The starting design was a nanobody modeled against a largely helical surface of a LuxR family transcriptional regulator, which it met with all three CDRs and part of its framework. The structures here were computed, and every effect on binding is a prediction rather than a measurement.

Target sequence: MNRRKELQEQYKEIKIEAGIYEVRNLPEQKVWVTSTPNLRTINGSLFSLEMGSFIHRELQADWTRLGKDQFEVNILEVLKPLENPYERIKDKLQDKEEEWIERFRSEGMNLYLPLQKNTSV

Starting nanobody: QLQLQESGPGLVKPSETLSLTCTVSGGSVNDFRYINGWIRQPPGKGLEWIGHIFFFGAKLYEPSLENRVTISVDTSKNQFSLKLSSVTAADTAVYYCARETNDGVIEHRGQGTLVTVSS

Predicted structure:
Amino acid sequence: MNRRKELQEQYKEIKIEAGIYEVRNLPEQKVWVTSTPNLRTINGSLFSLEMGSFIHRELQADWTRLGKDQFEVNILEVLKPLENPYERIKDKLQDKEEEWIERFRSEGMNLYLPLQKNTSV
Amino acid sequence: QLQLQESGPGLVKPSETLSLTCTVSGGSVNDFRYINGWIRQPPGKGLEWIGHIFFFGAKLYEPSLENRVTISVDTSKNQFSLKLSSVTAADTAVYYCARETNDGVIEHRGQGTLVTVSS
């Protein structure tokens, strides 16, 4: 039996965690708030920022100009498993992202614009 | 050829802190393509995820362990570590350090080290 495959199959039973995170420009006190169905993808987004290829143009420009050491990345919230069988994770993520955006806005934070959301039904 | 090796005491007394180190060779501990983490397998049970640390330094822990666990990185030694405080017999397990892709596939892991919590 392939031990690596056996462990990977057991590991698939562990839930992938969805959540909300921030990328914070420290010198300019400006925050990008976003969500993901898989928090493990944050590393990939940071790699894109380092390579100059991130889709968020304003954030990319600031990252390139200031350098990674002037930014802080934090996980703001990890979503609990859905309790309502009629609720989708995508909708929950959108709701939670907006809650965090409004919280920061009410605190007077300068925010990067959110990425365009998929508007298809 | 990347290798991960766990090290640390195999026996820990109840209420004390379990402390393990994973040494990375053949690659860098700090690599944006991977997430470093810890998993364990208690006797007769399946794998349990303990937590992981991202390239940028943020940490995500299993909620039931969150108050007792710390994962850290020492880039100068090319290592990452696990500390689990206030251990009980329920923490007896084979502990693995692991390096997974950003998609959650375990690409590398150590051989595992048995840690027994016993008086």

Numbering runs sequentially along each chain, without an antibody scheme. On one patch, binder Ile39, Trp49, Glu100 and Ile106 gathered around target Tyr11, with Glu100 also forming a salt bridge to target Arg40. On another, CDR2 residues Phe54, Phe56 and Leu60 covered the target's hydrophobic Leu39, Ile42, Leu46, Val73 and Ile75, while Phe32 in CDR1 rested on target Phe47.

The first variant, I106K in CDR3, had a predicted hold neither firmer nor looser than the starting design's. Isoleucine had packed against target Tyr11 and made a backbone hydrogen bond to target Gln8. Lysine kept neither contact, though a new hydrogen bond from binder His52 to target Tyr11 may have compensated. The starting design remained the current lead.

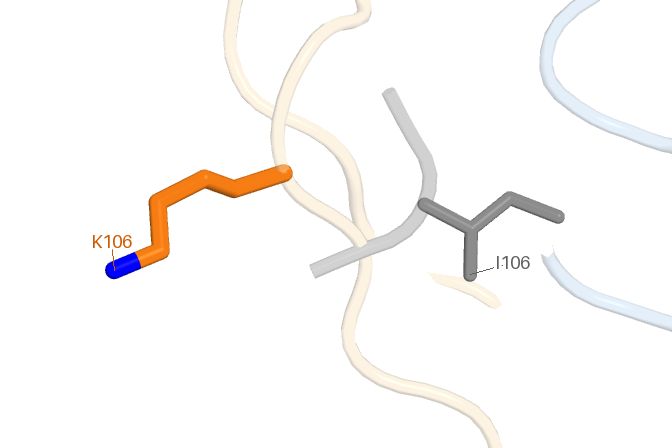
I106K with the old binder laid onto the new pose, the old side chain gray and the new orange; target residues, blue in other close-ups, are too distant to draw. The close-ups each come from a single predicted structure, whose polar contacts are dashed; some don't hold up in repeat predictions, and the text doesn't count them.

With L60H in CDR2, predicted affinity diminished. Leucine had lain against target Ile75, and the variant could not be placed reliably. A polar ring may be a poor partner for that aliphatic side chain.

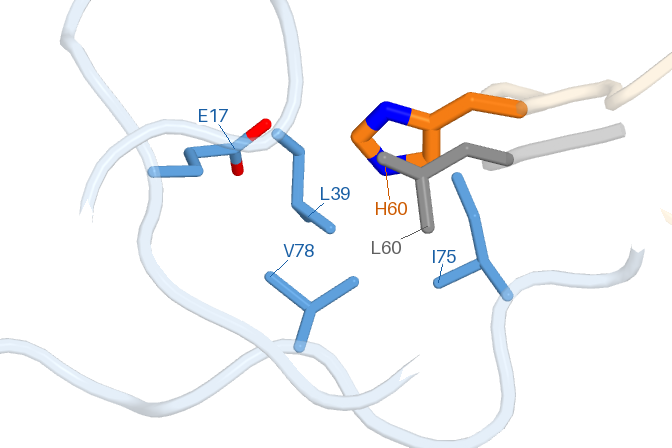
L60H beside target Glu17, Leu39, Ile75 and Val78.

Swapped in together, F54Y, E100W and I106N impaired modeled binding, and the pose was uncertain. Tryptophan could not reproduce Glu100's salt bridge to target Arg40, while the other substitutions brought polar groups to packing positions. Any of the three could have been responsible.

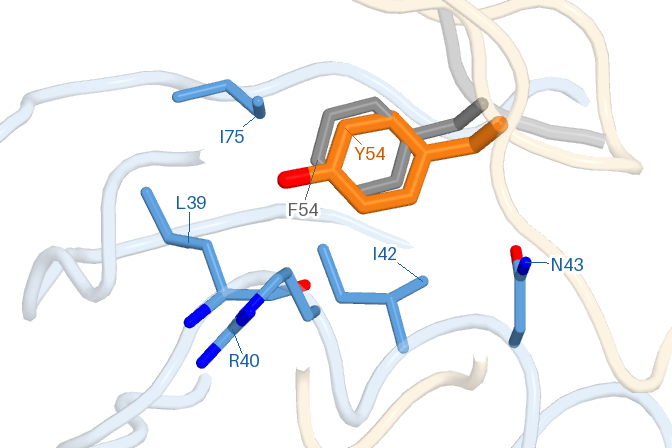
F54Y among target Leu39, Arg40 and Ile75.

Predicted affinity for F32Y with V105E and E107D stayed about the same. Tyrosine preserved the ring contact with target Phe47. CDR3 gave up Val105's packing and Ile106's backbone hydrogen bond at target Gln8, but gained a backbone hydrogen bond from Asn102 to target Asn38. Position 107 had only grazed the target anyway. The set was not kept.

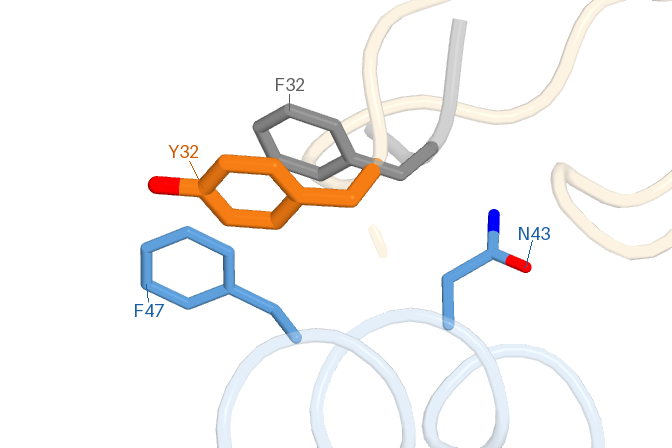
F32Y near target Asn43 and Phe47.

The variant carrying L60Y, I106F and E107D was predicted to underperform the current lead by a wide margin. Aromatic rings replaced the branched side chains facing target Ile75 and Tyr11. Crowding is plausible, but there was no dependable pose to confirm it.

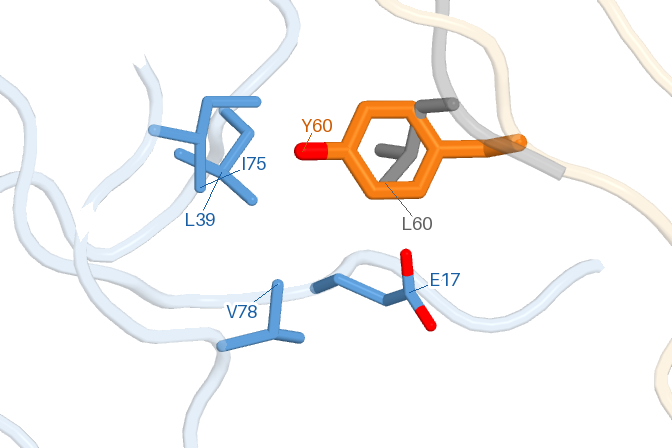
L60Y with target Glu17, Ile75 and Val78.

With H52N, F54E and A58Q, all in CDR2, the computed hold was far looser, and no clear binding mode emerged. His52 and Ala58 had made only glancing contacts, whereas Phe54 had covered target Leu39, Arg40 and Ile75. A carboxylate on that mostly nonpolar surface is a likely suspect, though it was not tested alone.

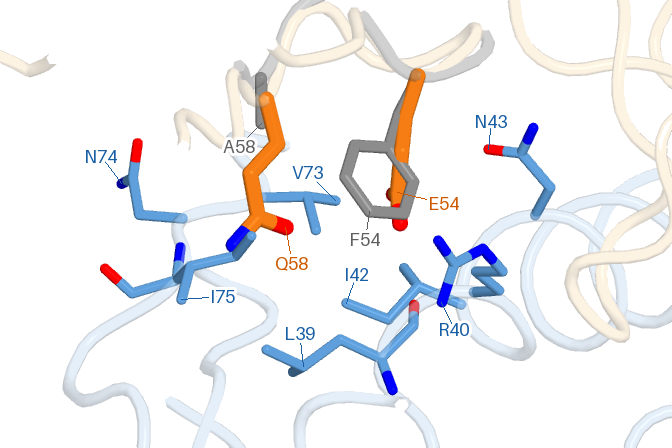
F54E and A58Q laid onto the earlier design's pose, near target Leu39, Arg40, Val73 and Ile75.

For F56L with I106L, predicted affinity improved. Leu56 let go of target Ile42 but kept target Leu46 and Val73, reached target Trp63, and formed a main-chain hydrogen bond with that valine. Leu106 retained the isoleucine's contacts and added packing on target Gln8. Either leucine may have allowed a closer fit, and both entered the current lead.

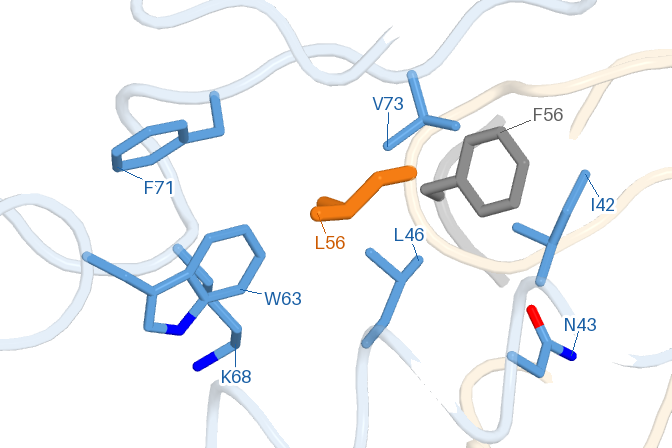
F56L among target Ile42, Leu46, Trp63 and Val73.

Introduced into that lead, L56W and N102D weakened predicted binding. Trp56 reached target Ile42 and Asn43 while losing target Trp63, and Asp102 in CDR3 shifted from target Asn43 toward target Arg40 and Thr41. A main-chain hydrogen bond between binder Ala58 and target Val73 also disappeared. The pair alone could not show which substitution was costly.

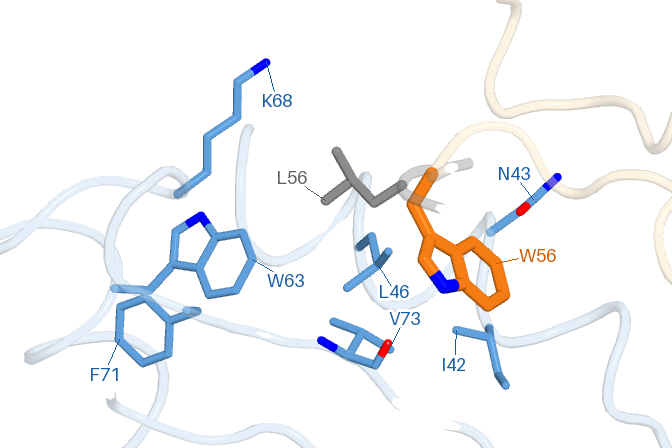
L56W with target Ile42, Asn43, Leu46 and Val73.

Predicted affinity for F54H with A58F fell steeply, leaving no trustworthy pose. Histidine offered less nonpolar surface than Phe54 had spread over target Leu39, Ile42 and Ile75. Ala58 had sat against target Val73 and Ile75, perhaps with no room for a ring.

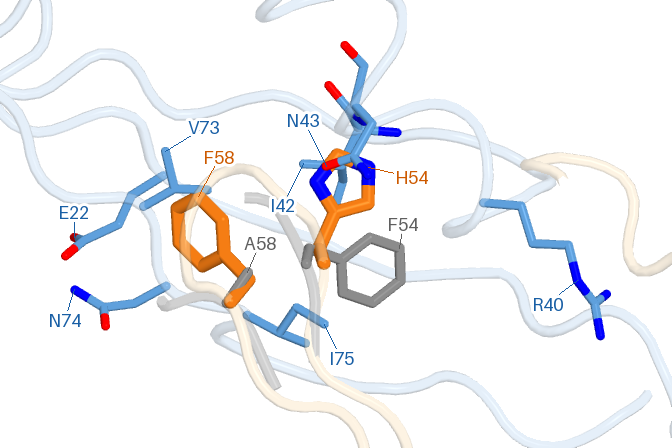
A58F and F54H laid onto the earlier design's pose, near target Ile42, Val73 and Ile75.

The combination of F32Y, F55Y and L56W was predicted to outperform the current lead. Trp56 spanned target Ile42, Leu46, Val73 and Ile75 and hydrogen-bonded to target Asn43, a setting well suited to an indole's broad face and polar NH. Tyr32 added a backbone hydrogen bond to the same asparagine and Tyr55 packed against it, although Phe54 lost some contacts. All three were carried forward, their separate contributions unresolved.

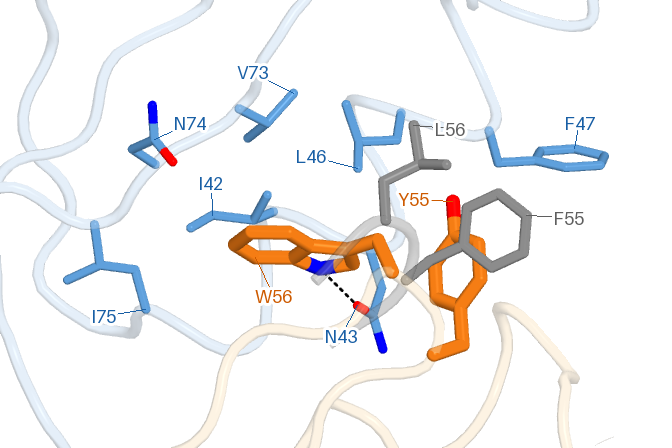
L56W and F55Y against target Ile42, Asn43, Leu46 and Val73.

Judged against this new lead, the modeled hold of Y32W with F54S and T101Q was much looser. The placement was uncertain, but serine would leave uncovered much of target Leu39 and Ile75, where Phe54 had rested. Effects from the other two substitutions could not be excluded.

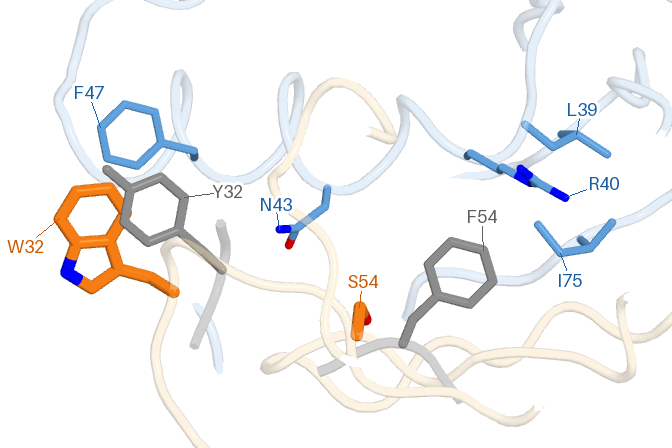
F54S and Y32W with target Leu39, Phe47 and Ile75.

With N102D and D103E, expected affinity diminished sharply. Asn102 had packed against target Asn43 and hydrogen-bonded to it. Aspartate lost both interactions, keeping the backbone bond to target Asn38 and leaning on target Arg40. Position 103 stayed peripheral, while binder Trp56 also lost its hydrogen bond to target Asn43.

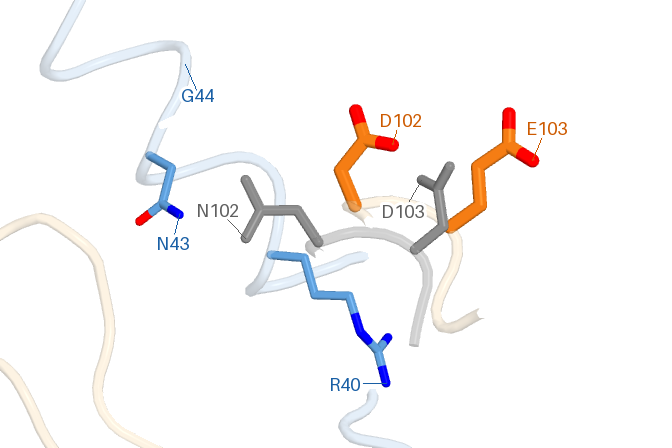
N102D and D103E near target Arg40, Asn43 and Gly44.

Together, Y55T, N102Q and G104K severely impaired predicted binding. Threonine removed a ring from target Asn43 and Leu46, glutamine lengthened a hydrogen-bonding side chain, and lysine added bulk and positive charge near target Arg40. Without a reliable pose, these remained only possible causes.

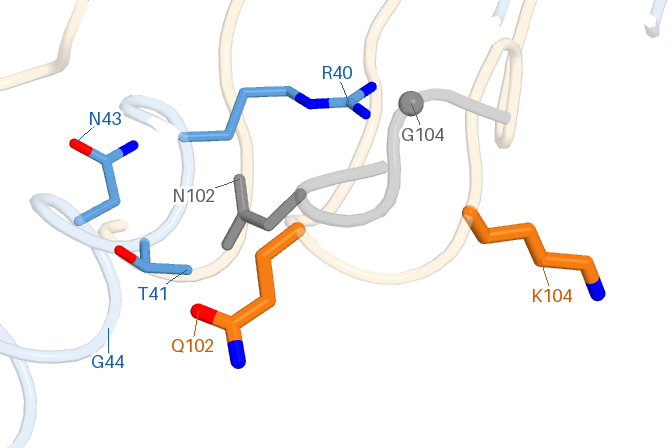
N102Q and G104K beside target Arg40, Thr41 and Asn43.

Predicted affinity for N102D alone went far down. Again the hydrogen bond and packing with target Asn43 gave way to contact with target Arg40, and new hydrogen bonds from binder Tyr55 did not make up for it. Aspartate matches asparagine in size but trades a donor for a charge that may be costly to desolvate here. This substitution could account for the earlier losses that included it.

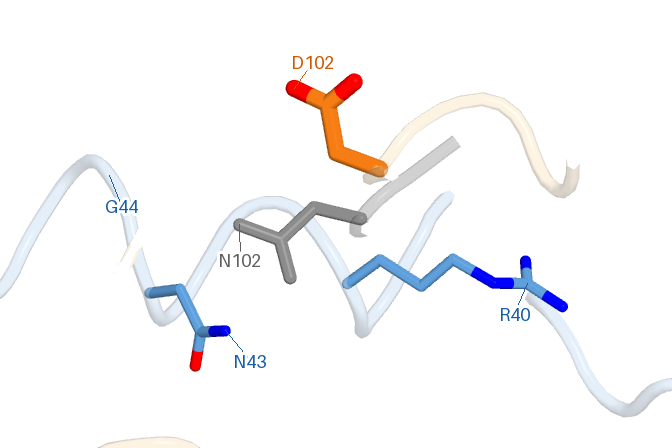
N102D with target Arg40, Asn43 and Gly44.

The Y32I and F54M variant was computed to fall far short of the current lead. Ile32 still touched target Phe47 but lacked the backbone hydrogen bond to target Asn43, and Met54 held only target Leu39. Binder Trp56 also lost target Ile75, suggesting that one or both original rings helped seat this patch.

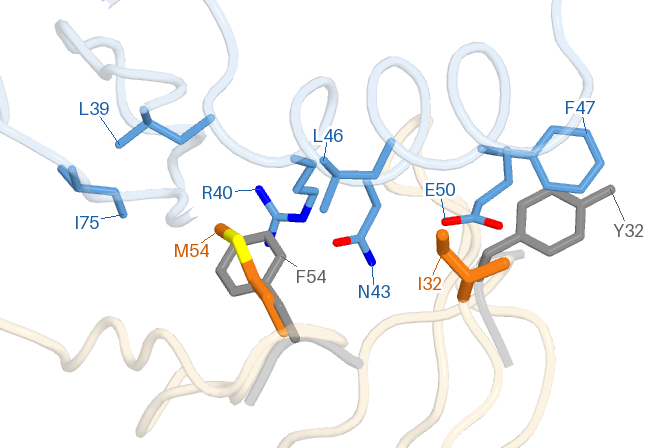
F54M and Y32I among target Leu39, Asn43, Phe47 and Ile75.

With L60R, N102Q and V105D, the predicted hold was about as firm as before, and the current lead stood. Arg60 traded target Ile75 for target Val78 and a salt bridge to target Glu17, while Asp105 hardly engaged. Gln102 lost the contacts with target Asn43 much as aspartate had. Either the salt bridge compensated, or aspartate's charge mattered more than the missing bond.

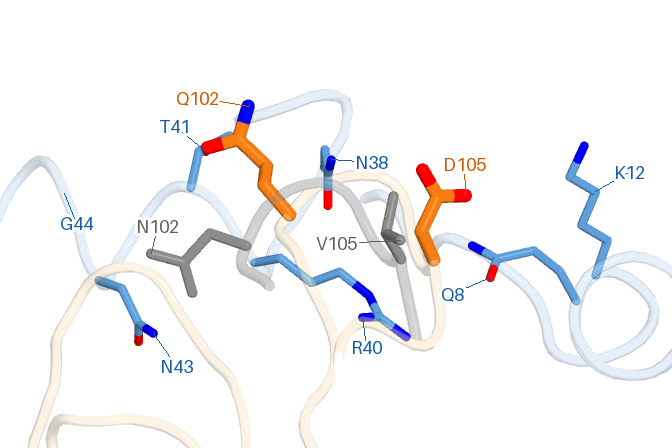
N102Q and V105D near target Gln8, Lys12, Asn38 and Arg40.

For Y55H, modeled affinity diminished. Histidine gained a hydrogen bond to target Asn43 but no longer reached target Leu46, and binder Trp56 slipped off target Ile75. The nonpolar packing was apparently worth more than the added polar contact.

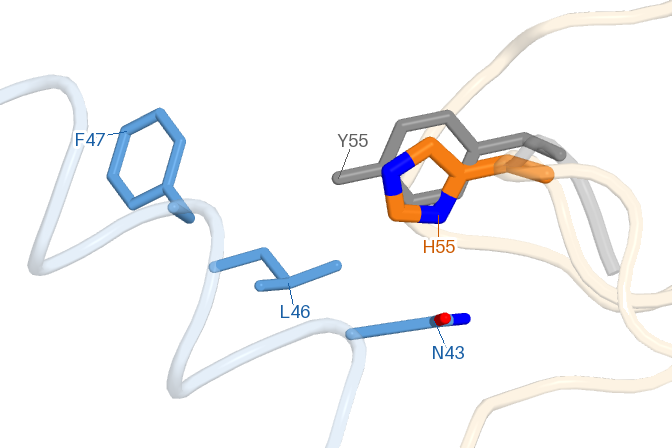
Y55H beside target Asn43, Leu46 and Phe47.

Swapped in alone, Y32W boosted predicted binding and was kept in the current lead. Tryptophan preserved the backbone hydrogen bond to target Asn43 and the packing on target Phe47, and extended over target Gly44. Glycine leaves an exposed spot on a helix, which the larger ring probably covered. The earlier loss involving Y32W therefore more likely came from F54S or T101Q.

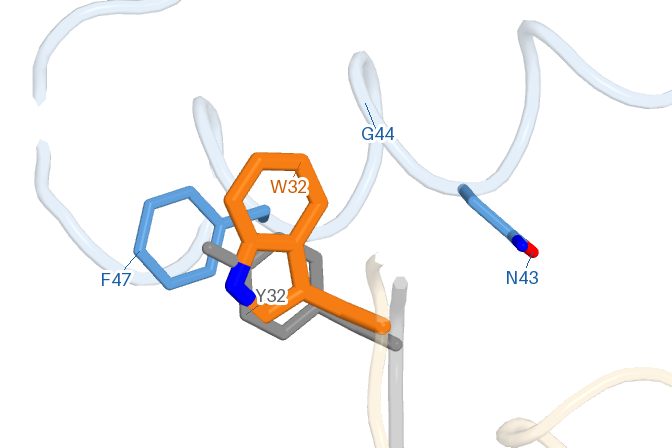
Y32W with target Asn43, Gly44 and Phe47.

Predicted affinity for F54Y with L60R and V105I dropped sharply. Tyr54 and Arg60 both lost target Ile75, although the arginine again paired with target Glu17. Ile105 remained marginal, and binder Trp56 lost its hydrogen bond to target Asn43. Since L60R had been tolerated in other company, suspicion fell on the added hydroxyl at position 54, without proof.

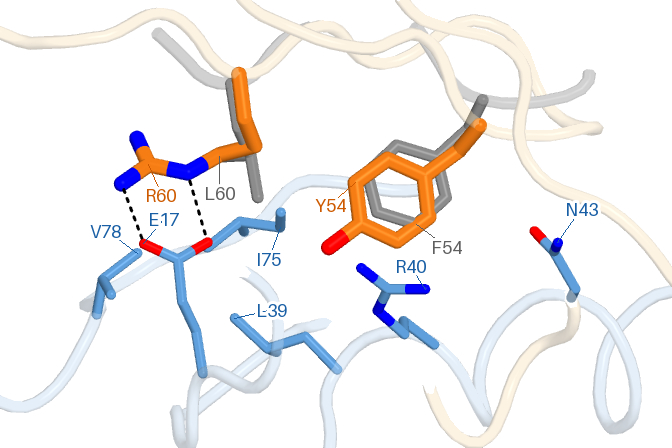
F54Y and L60R among target Glu17, Leu39, Ile75 and Val78.

The best design overall was thus the Y32W variant, which carried F32W, F55Y, F56W and I106L relative to the start. It was predicted to bind far better than the starting nanobody, with a confidently modeled interface.

Final nanobody: QLQLQESGPGLVKPSETLSLTCTVSGGSVNDWRYINGWIRQPPGKGLEWIGHIFYWGAKLYEPSLENRVTISVDTSKNQFSLKLSSVTAADTAVYYCARETNDGVLEHRGQGTLVTVSS

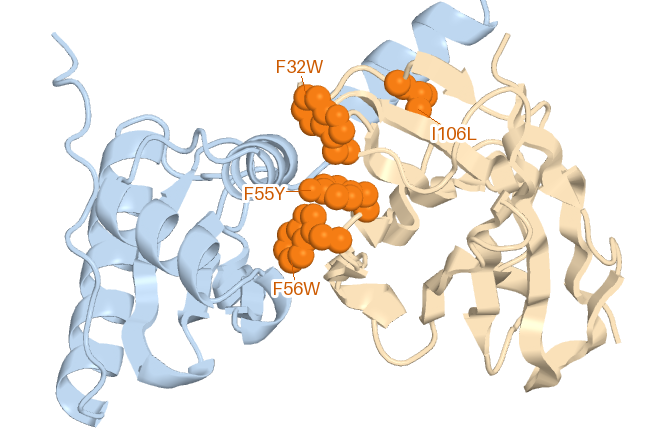
The whole final complex, with the target pale blue, the binder pale orange and side chains that differ from the start as orange spheres.

For this target, the predictions favor large aromatic side chains around the helix bearing its Asn43 and the neighboring strand. On the binder, that means tryptophan at 32 to cover target Gly44 and Phe47, and tyrosine or phenylalanine rather than histidine at 55. Tryptophan at 56 bridged helix and strand, though its benefit, like that of Leu106, appeared only in combination. Phenylalanine is the favored choice at 54, since every variant replacing it fared worse, albeit always alongside other substitutions. At 102, the predictions favor a neutral amide, with asparagine able to bond to both target Asn38 and Asn43.

On the other patch, binder Ile39, Trp49, Glu100 and Leu106 surrounded target Tyr11, and Glu100 paired with target Lys15 and Arg40. That arrangement suggests keeping nonpolar packing and the acid, although it was little probed and position 106 tolerated lysine. The predictions argue most directly against aspartate at 102 and histidine at 55 or 60, and more tentatively against bulk at 58 or any change that strips nonpolar cover from the target beneath CDR2.